Designing a minibinder for an archaeal 3-beta hydroxysteroid dehydrogenase

How does a small helical protein hold on to a surface where greasy side chains lie among charged ones and exposed backbone? It has to cover the nonpolar groups while giving the polar ones either a hydrogen-bonding partner or access to water. That is the problem posed by this site on an archaeal 3-beta hydroxysteroid dehydrogenase. Every structure and binding outcome here is computed, and none is measured.

Target sequence: MDTDAIETVFVAGASGDTGRHLLRLLDRRVPTVRALTRSAERTPELRSLGADEVVVDDLLDPDGDDLAGALADTDVVLSAVGSDATDVLGSGPYVDGEGTVALLEAAVDAGVAAFVMESAIGVGDEPASRLATAFDVAIRPLQAAKATAEAAIRDADVRHTILRPGVLTNGPRTDTASVAEPGAKLWGAVSRADVARLMAAAPVTDAAADRTFEVVSEPAFPDRSLSVDWRLPGRDDADVPVRTE

Starting binder, 73 residues: GLSDNELETFQALLFIVYKKYGKEAAKESAEELLKEYPEAAEMAERFIEVHLNGEENPEADKEQLELIDSIFN

In silico complex, binder last:
Amino acid sequence: MDTDAIETVFVAGASGDTGRHLLRLLDRRVPTVRALTRSAERTPELRSLGADEVVVDDLLDPDGDDLAGALADTDVVLSAVGSDATDVLGSGPYVDGEGTVALLEAAVDAGVAAFVMESAIGVGDEPASRLATAFDVAIRPLQAAKATAEAAIRDADVRHTILRPGVLTNGPRTDTASVAEPGAKLWGAVSRADVARLMAAAPVTDAAADRTFEVVSEPAFPDRSLSVDWRLPGRDDADVPVRTE
Amino acid sequence: GLSDNELETFQALLFIVYKKYGKEAAKESAEELLKEYPEAAEMAERFIEVHLNGEENPEADKEQLELIDSIFN
């Protein structure tokens, strides 16, 4: 998509740490940012971060008419949904899987032009790492849910980008994240701020169309890094507002 | 060697095994981890002492739940 073609971005997982970075980054870059939350009491916080509209719904039990209405005239969906500790320790359903599929189906029905998913490194048929064979059993239901969502996204009639970040940190935006084709077994780390930049850029970055990337900044991929010219929608970065104190 | 982030991730995974499958499963997982990454020994020994061998420690449990939120959310 052209950098100036995006009018409305819908952010799922907006209350999470990556979602908060997405809202701050998109503020004043696109005309309308919609934020999804399960809790209406989050509305003032999400607006303060840059959300122009706040949608209250639960992707694991959505009101189909309300979700369809919220996605009307939406150009891009950025999904940063993730499980908290209670969900990780549970047995499902997981917002990462069933919730993401519900969002995807509504987005396709609404004619959304691009769908971006924050997934995780190691999602797929293989364990997260060989050292975590026993760990694989513990998190396999969550990883399987993410894999199901990824497969649904790849099969859908929508431009997509799937990002599989390594260990997420709350470090600053560095713009140094490396990307690679799927299949890496590398443990690496990347800040949520850097992931948010790539999520926001993917719809307007030609090399990201219909791709799945593994994403790390430390250590970088020594032999496998792809050269991608990530561009952000809308205005130049120099116009991005600084956080008020 | 393992980064601090990788060590924290393995610690969180051991805690998930412990909470889902109990102390013996978590000890076995720690032993398997050490076969591949002997450099994790200090972390694994501390995990066993704090969570598996001692009395319940609610502050340690809370710290691990926050770490899980940090890693998976």
């Amino acid at each position: 998509m052209d950098t100036d073609a995006i009018e409305t971005v819908f952010v799922a997982g907006a209350s999470g740490d990556t979602g908060r970075h997405l809202l701050r980054l998109l503020d004043r870059r696109v005309p309308t940012v919609r934020a999804l939350t399960r809790s209406a009491e989050r509305t003032p916080e999400l607006r303060s971060l840059g959300a122009d509209e706040v949608v209250v719904d639960d992707l694991l039990d959505p009101d189909g008419d309300d979700l369809a209405g919220a996605l009307a005239d939406t150009d891009v969906v950025l999904s940063a949904v993730g499980s908290d500790a209670t969900d990780v320790l549970g047995s499902g359903p997981y917002v990462d899987g069933e919730g993401t599929v519900a969002l995807l189906e509504a987005a396709v029905d609404a004619g959304v032009a691009a769908f971006v998913m924050e997934s995780a490194i190691g999602v797929g048929d293989e364990p997260a790492s060989r050292l975590a064979t026993a760990f694989d059993v513990a998190i396999r239901p969550l990883q399987a849910a993410k894999a199901t969502a990824e497969a649904a996204i790849r099969d859908a009639d929508v431009r997509h980008t799937i990002l599989r970040p390594g260990v997420l940190t709350n470090g600053p935006r560095t713009d140094t994240a490396s990307v690679a084709e799927p299949g890496a077994k590398l443990w690496g780390a990347v800040s949520r701020a850097d992931v948010a930049r790539l999520m926001a850029a993917a719809p307007v970055t030609d090399a990201a169309a219909d791709r799945t990337f593994e994403v790390v900044s430390e250590p970088a991929f020594p032999d496998r890094s792809l050269s991608v010219d990530w561009r952000l929608p809308g205005r130049d970065d120099a116009d991005v507002p600084v956080r008020t104190e | 060697g393992l980064s601090d982030n990788e060590l924290e991730t393995f610690q969180a995974l051991l805690f998930i095994v412990y909470k889902k499958y109990g102390k013996e499963a978590a000890k076995e997982s720690a032993e398997e981890l050490l076969k591949e990454y002997p450099e994790a020994a200090e972390m694994a020994e501390r995990f066993i002492e704090v969570h598996l061998n001692g009395e319940e420690n609610p502050e340690a449990d809370k710290e691990q739940l926050e770490l899980i939120d940090s890693i998976f959310n």

Each round mutates the binder that is the running best and compares the result with it. Mutations carry forward only when they are predicted to improve binding.

1. Problem: What does E32L+S70Y do? Glu32 in helix 2 has no steady target contact, while Ser70 in helix 4 hydrogen-bonds through its backbone to target Arg192. Solution: The pair is predicted to improve binding and becomes the running best. Tyr70 keeps that bond, lies against target Asn170 and hydrogen-bonds to its backbone. Leu32 finds no steady partner. Elsewhere, binder Glu6 gains a hydrogen bond to target Trp187, binder Phe72 meets target Ile139, and binder Tyr21 leaves target Ala138. Tyrosine's reach may explain the gain, but neither mutation is tested alone.

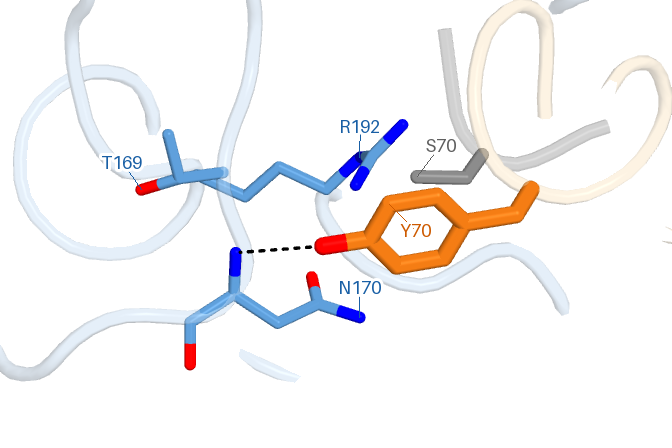
S70Y, with the old side chain gray, the new one orange, and target Thr169, Asn170 and Arg192 blue. Only one of the repeated predictions is pictured each time, with dashes for its possible hydrogen bonds; the text follows the consensus of the predictions, so the two can differ.

2. Problem: What follows from Y18W+Y70S? Tyr18 in helix 1 makes no lasting contact, and Tyr70 engages target Asn170 and Arg192. Solution: By the model, this design is less likely to bind. Trp18 also stays out of contact, and Ser70 retains only the backbone bond to Arg192. Losing Asn170 is a plausible cause, though the bulkier tryptophan could also disturb the binder itself.

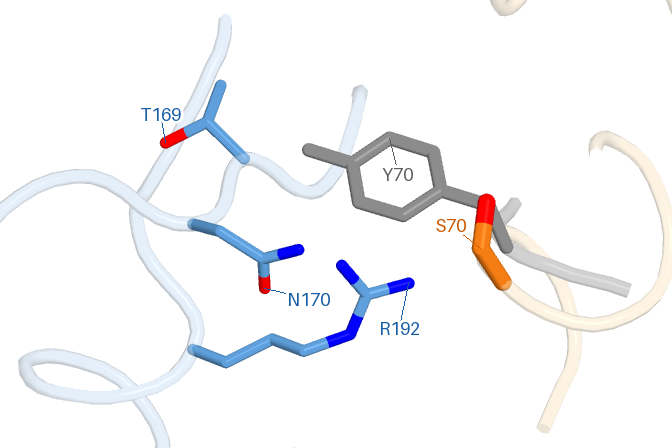
Y70S beside target Thr169, Asn170 and Arg192.

3. Problem: How does K20H+E36R fare? Lys20 in helix 1 hydrogen-bonds to the backbone of target Val88 and rests on target Leu89. Glu36 in helix 2 lies against target Arg130. Solution: These mutations are predicted to impair binding. His20 still touches Leu89 but bonds to its backbone instead of Val88's, Arg36 moves to target Leu131, and binder Glu6 loses its bond to target Trp187. Histidine's shorter reach, or a positive charge near Arg130, could be responsible.

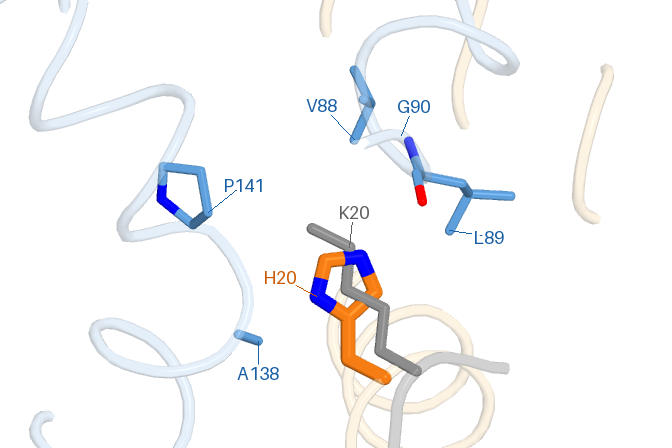
K20H among target Val88, Leu89, Gly90 and Ala138.

4. Problem: What about K20Y+Y70K? Lys20 meets target Val88 and Leu89, and Tyr70 meets target Asn170 and Arg192. Solution: The model makes this design far less likely to bind. It cannot place the binder reliably, so there are no new contacts to read. Exchanging a flexible cation and a rigid ring may upset both sites, and their shares cannot be separated.

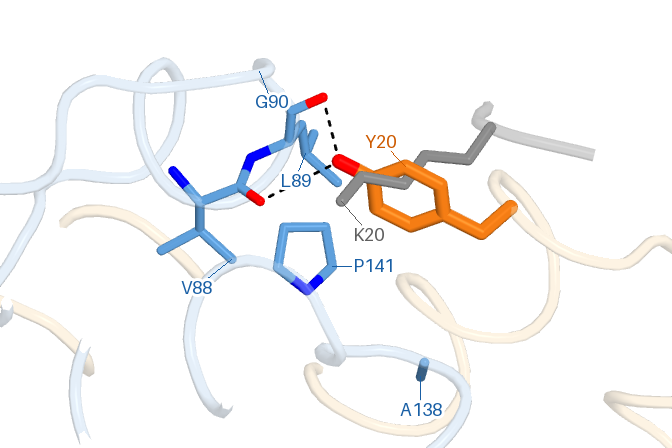
The K20Y site, with target Val88, Leu89, Gly90 and Ala138.

5. Problem: What happens with Y37W, at a loop tyrosine that only grazes target Leu131? Solution: The mutation is predicted to impair binding. Trp37 does settle against Leu131, so the contacts do not explain the loss. A fuller hydrophobic contact need not make a better design.

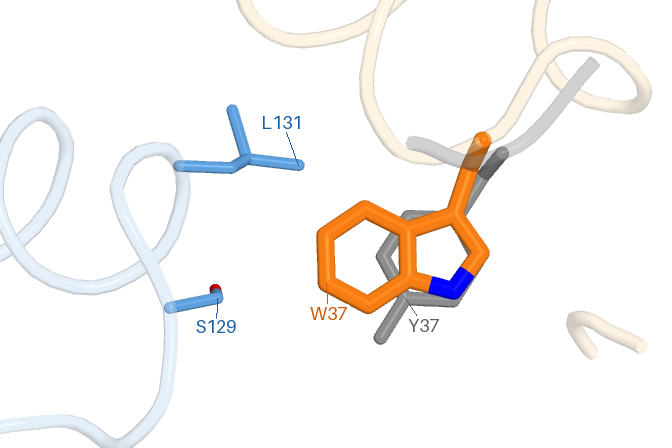
Y37W near target Ser129 and Leu131.

6. Problem: What does K20V do alone, given that Lys20 bonds to the backbone of target Val88 and leans on target Leu89? Solution: Binding becomes less likely in the model. Val20 scarcely reaches Leu89 and cannot make the hydrogen bond. Binder Glu6 also lets go of target Trp187, and binder Tyr70 loses its bond to target Asn170. Lysine probably suits this spot because its long hydrocarbon stem covers leucine while its amine reaches a backbone carbonyl, a geometry that valine, histidine and tyrosine do not reproduce.

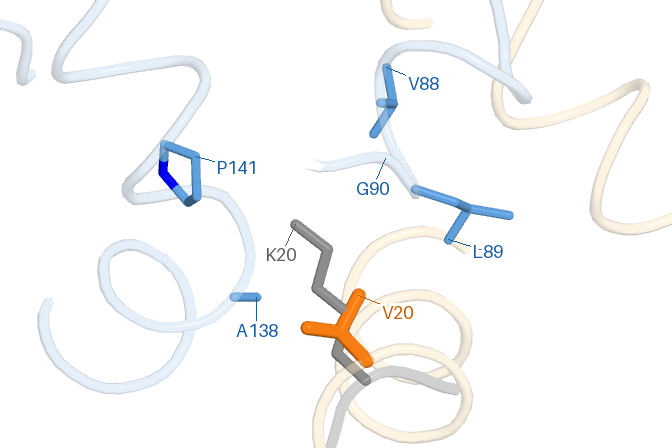
K20V with target Val88, Leu89, Gly90 and Ala138.

7. Problem: Leu65 in helix 4 sits against target Ala85. What comes of L65Y? Solution: Predicted binding is about the same, and the running best stands. Tyr65 covers Ala85 and adds target Leu89, while binder Glu6 loses its bond to target Trp187. There seems to be room for a ring here, with no net reward.

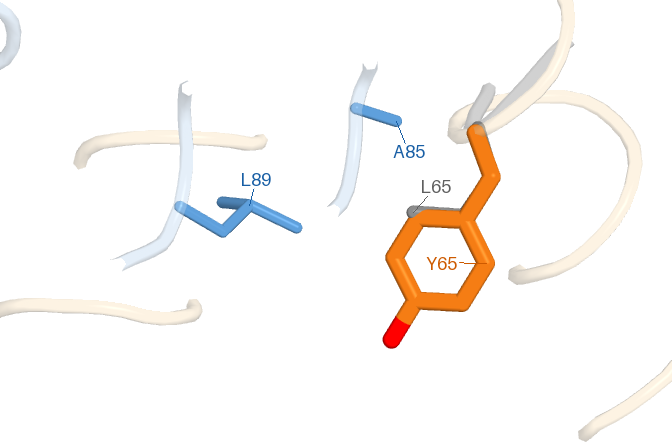
L65Y beside target Ala85 and Leu89.

8. Problem: How does L13V+E36Y turn out? Leu13 in helix 1 contacts target Phe135 and Ala138, and Glu36 contacts target Arg130. Solution: The pair is predicted to impair binding greatly, and no dependable bound arrangement emerges. Valine is shorter than leucine and less comfortable in a helix, so it may leave a gap over Phe135. The effect of Tyr36 remains entangled with it.

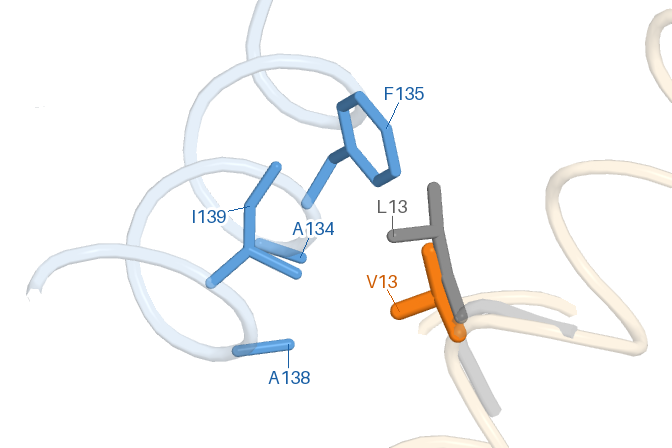
The L13V site, with target Ala134, Phe135, Ala138 and Ile139.

9. Problem: What is the effect of F10I+F72I? Phe10 in helix 1 rests on target Leu131. Phe72 in helix 4 sits among target Val88, Ile139 and Leu142, and its backbone bonds to that of target Ser83. Solution: This design is much less likely to bind, by the model, which finds no convincing way to seat it. Isoleucine is also hydrophobic, so the size or flat shape of at least one ring probably matters.

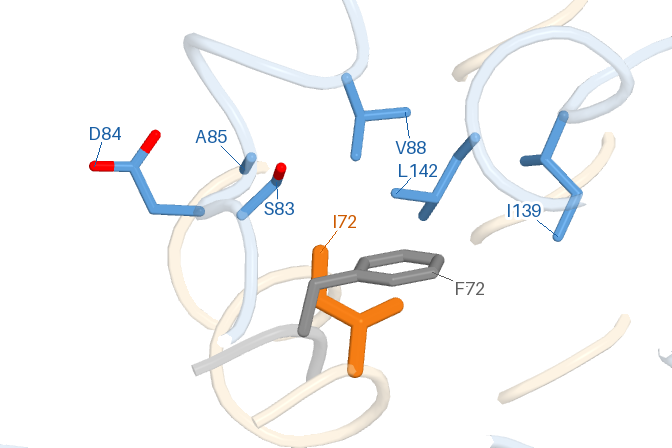
The F72I site, with target Ser83, Val88, Ile139 and Leu142.

10. Problem: And F10E by itself, replacing the ring that lies on target Leu131? Solution: The model predicts impaired binding. Glu10 hydrogen-bonds to target Ser129 but gives up Leu131. The new bond probably cannot repay the lost nonpolar contact and the cost of holding a charge beside a greasy surface.

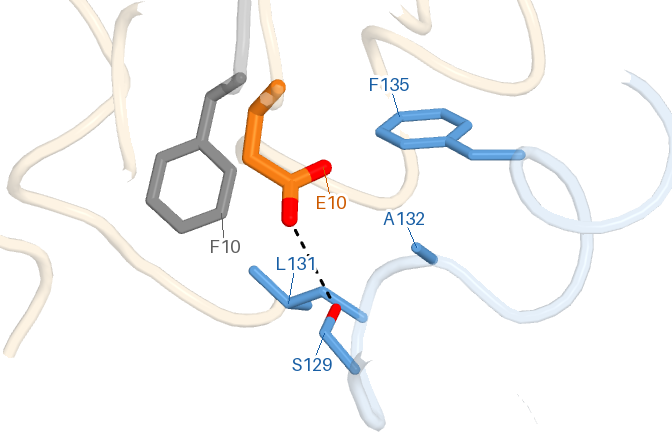
F10E near target Ser129, Leu131 and Phe135.

11. Problem: Where does E6H+E36Q lead? Glu6 in helix 1 touches and hydrogen-bonds to target Trp187, and Glu36 lies against target Arg130. Solution: The design is about as likely to bind as before, by the model, and is not kept. His6 contacts target Val167 and Trp187 and bonds to the latter's backbone, while Gln36 just brushes target Ser129 and Leu131. Histidine may simply do glutamate's job in another way.

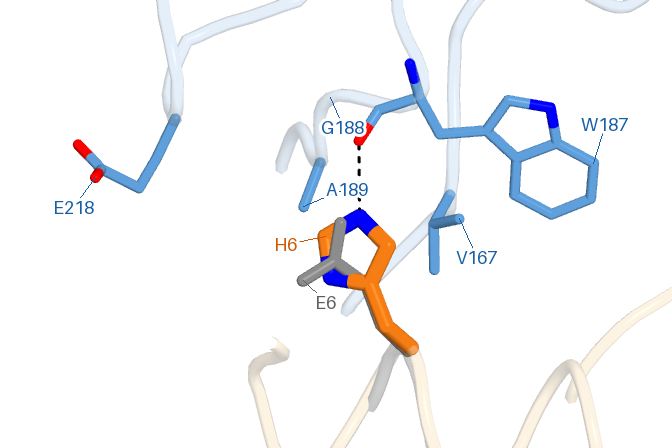
E6H with target Val167, Trp187 and Gly188.

12. Problem: What results from E36F+N73E? Glu36 contacts target Arg130, and the binder's terminal Asn73 hydrogen-bonds to the backbone of target Asp17. Solution: Together they are predicted to impair binding. Phe36 only skims target Leu131. Glu73 keeps the Asp17 bond, touches target Gly16 and pairs backbones with target Gly82 and Ser83, but brings its negative charge close to Asp17's. Bonds from binder Glu6 to target Trp187 and from binder Ile71 to target Arg192 disappear. Repulsion may outweigh the added bonds, though Phe36 could contribute.

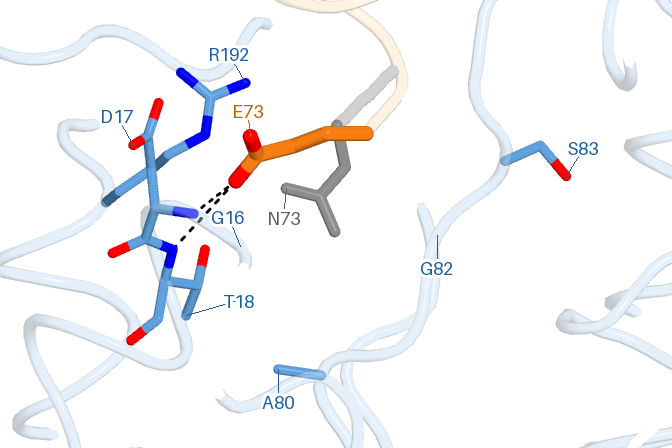
N73E among target Gly16, Asp17, Gly82 and Ser83.

13. Problem: Tyr21 in helix 1 makes only glancing contact with target Val137. What does Y21N bring? Solution: The design is more likely to bind, by the model, and becomes the running best. Asn21 lightly touches target Val137 and Ala138, and binder Val17 now meets target Phe135. Binder Glu6 and Thr9 lose their packing against target Trp187 and Val167, respectively, and binder Ile71 loses its backbone bond to target Arg192. Removing a bulky, little-used ring may let this end of the helix settle closer.

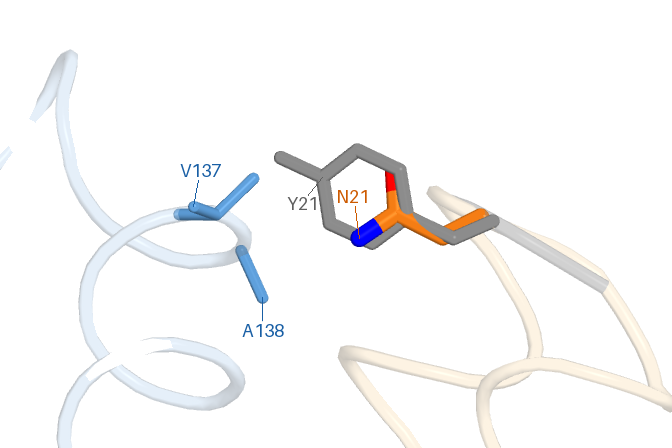
Y21N beside target Val137 and Ala138.

14. Problem: How does L33F+F72A compare? Leu33 in helix 2 rests on target Leu131, and Phe72 on target Val88 and Leu142. Solution: Binding is predicted to be severely impaired, with no trustworthy placement of the binder. Alanine would leave the ring's space empty, an explanation consistent with round 9. Both rounds include a second mutation, however, and Phe33 might crowd its neighbours.

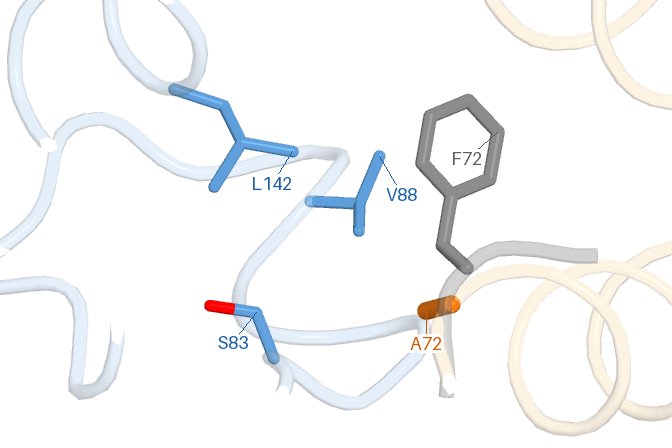
The F72A site, with target Ser83, Val88 and Leu142.

15. Problem: What does the charge reversal K35E do at a helix 2 position with no steady target partner? Solution: Predicted binding is essentially unchanged, so Lys35 stays. Glu35 comes just within reach of target Arg130 without forming a salt bridge. Opposite charges probably gain little when they meet so loosely in water.

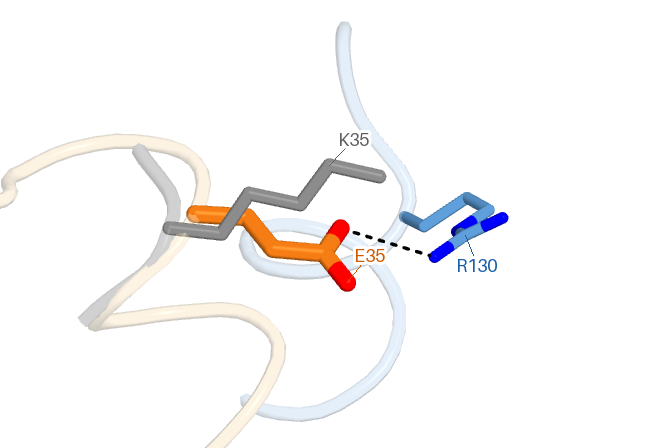
K35E near target Arg130.

16. Problem: What about N5D+E8K, both in helix 1? Asn5 lies against target Thr169, and Glu8 has no regular contact. Solution: The pair is predicted to improve binding and joins the running best. Asp5 stays on Thr169, and Lys8 remains unengaged. Binder Thr9 regains target Val167, while binder Asn73 trades packing against target Ser83 and Asp84 for a bond to Ser83's backbone. The mutated residues' target contacts offer no explanation. Opposite charges one turn apart might steady the helix.

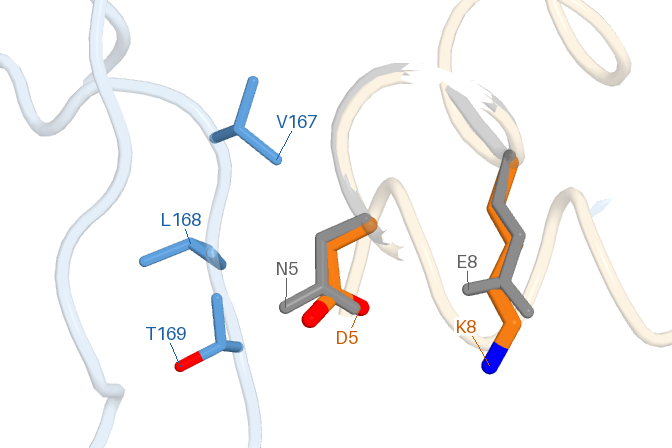
N5D+E8K with target Val167, Leu168 and Thr169.

17. Problem: What follows from L32E+N73Q? Leu32 by now contacts target Arg130 and Leu131. Asn73 bonds to the backbone of target Ser83 and, through its own backbone, to target Arg192. Solution: The model sees about the same likelihood of binding, and neither mutation is kept. Glu32 retains both contacts and adds a salt bridge to Arg130. Gln73 bonds to the backbone of target Gly82 and touches Ser83 but loses Arg192, while binder Lys20 gains contact with target Ala138. Gains and losses may cancel, or each may be small.

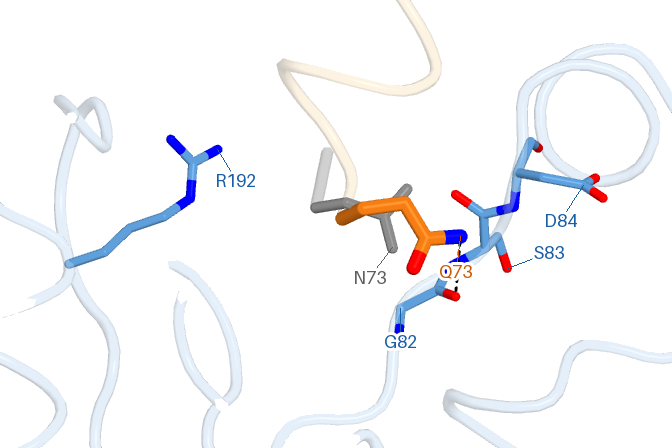
N73Q among target Gly82, Ser83, Asp84 and Arg192.

18. Problem: How does F15Y+I71V fare? Phe15 in helix 1 has no steady target contact, and Ile71 in helix 4 only grazes target Leu168 and Arg192. Solution: By the model, this design is more likely to bind, and it becomes the running best. Tyr15 stays out of contact and Val71 grazes the same residues, so these contacts leave the gain unexplained. An effect on the binder's own packing is possible.

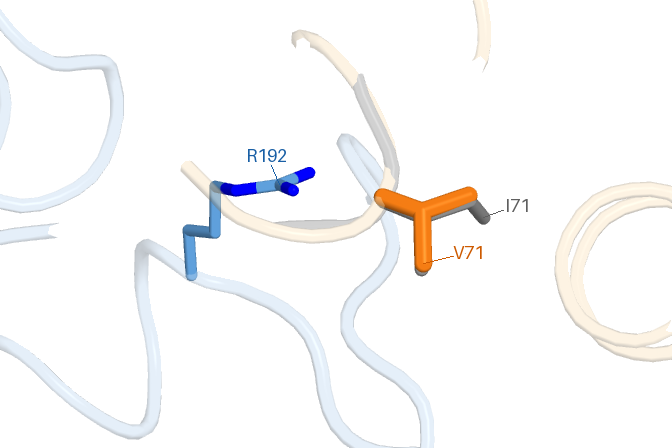
I71V beside target Arg192.

The overall best is the design from round 18, carrying N5D+E8K+F15Y+Y21N+E32L+S70Y+I71V. By the model, it is far more likely to bind than the starting design, and its interface is predicted with confidence.

Final binder: GLSDDELKTFQALLYIVYKKNGKEAAKESAELLLKEYPEAAEMAERFIEVHLNGEENPEADKEQLELIDYVFN

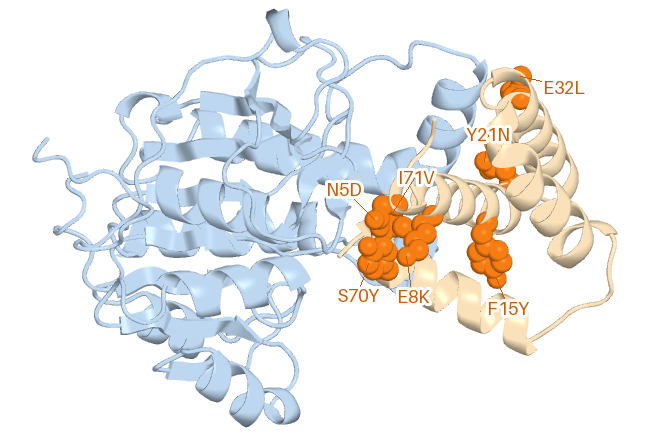
The whole final complex, with the target pale blue, the binder pale orange and the side chains that differ from the start as orange spheres.

What, then, does this target want? The predictions favor a hydrophobic face of well-matched shapes. Binder Phe10, Leu13, Leu14 and Val17 gather around target Phe135, and binder Leu32 and Leu33 cover target Leu131. Binder Ile16, Leu65, Ile68 and Phe72 spread over target Ala85, Val88, Leu89, Ile139 and Leu142. The results support keeping phenylalanine at binder positions 10 and 72 and leucine at 13, though only position 10 is tested alone.

Around that face, the predictions favor polar groups that reach the target's backbone. Binder Lys20, a long donor, ends up bonded to target Val88, Gly90 and Ala138, while binder Asp69 and Asn73 bond to target Ala85 and Ser83, respectively. The backbone of binder residues 70 and 73 holds target Arg192, and glutamate or histidine at binder position 6 can bond to target Trp187. At binder position 21, small, polar asparagine is preferred to tyrosine.

The predictions argue against shortening the side chain at binder position 20, putting an acid at 10 or enlarging the ring at 37, and, less certainly, against an acid at 73 beside target Asp17. They do not reliably reward an added contact, so preserving the existing fit comes first.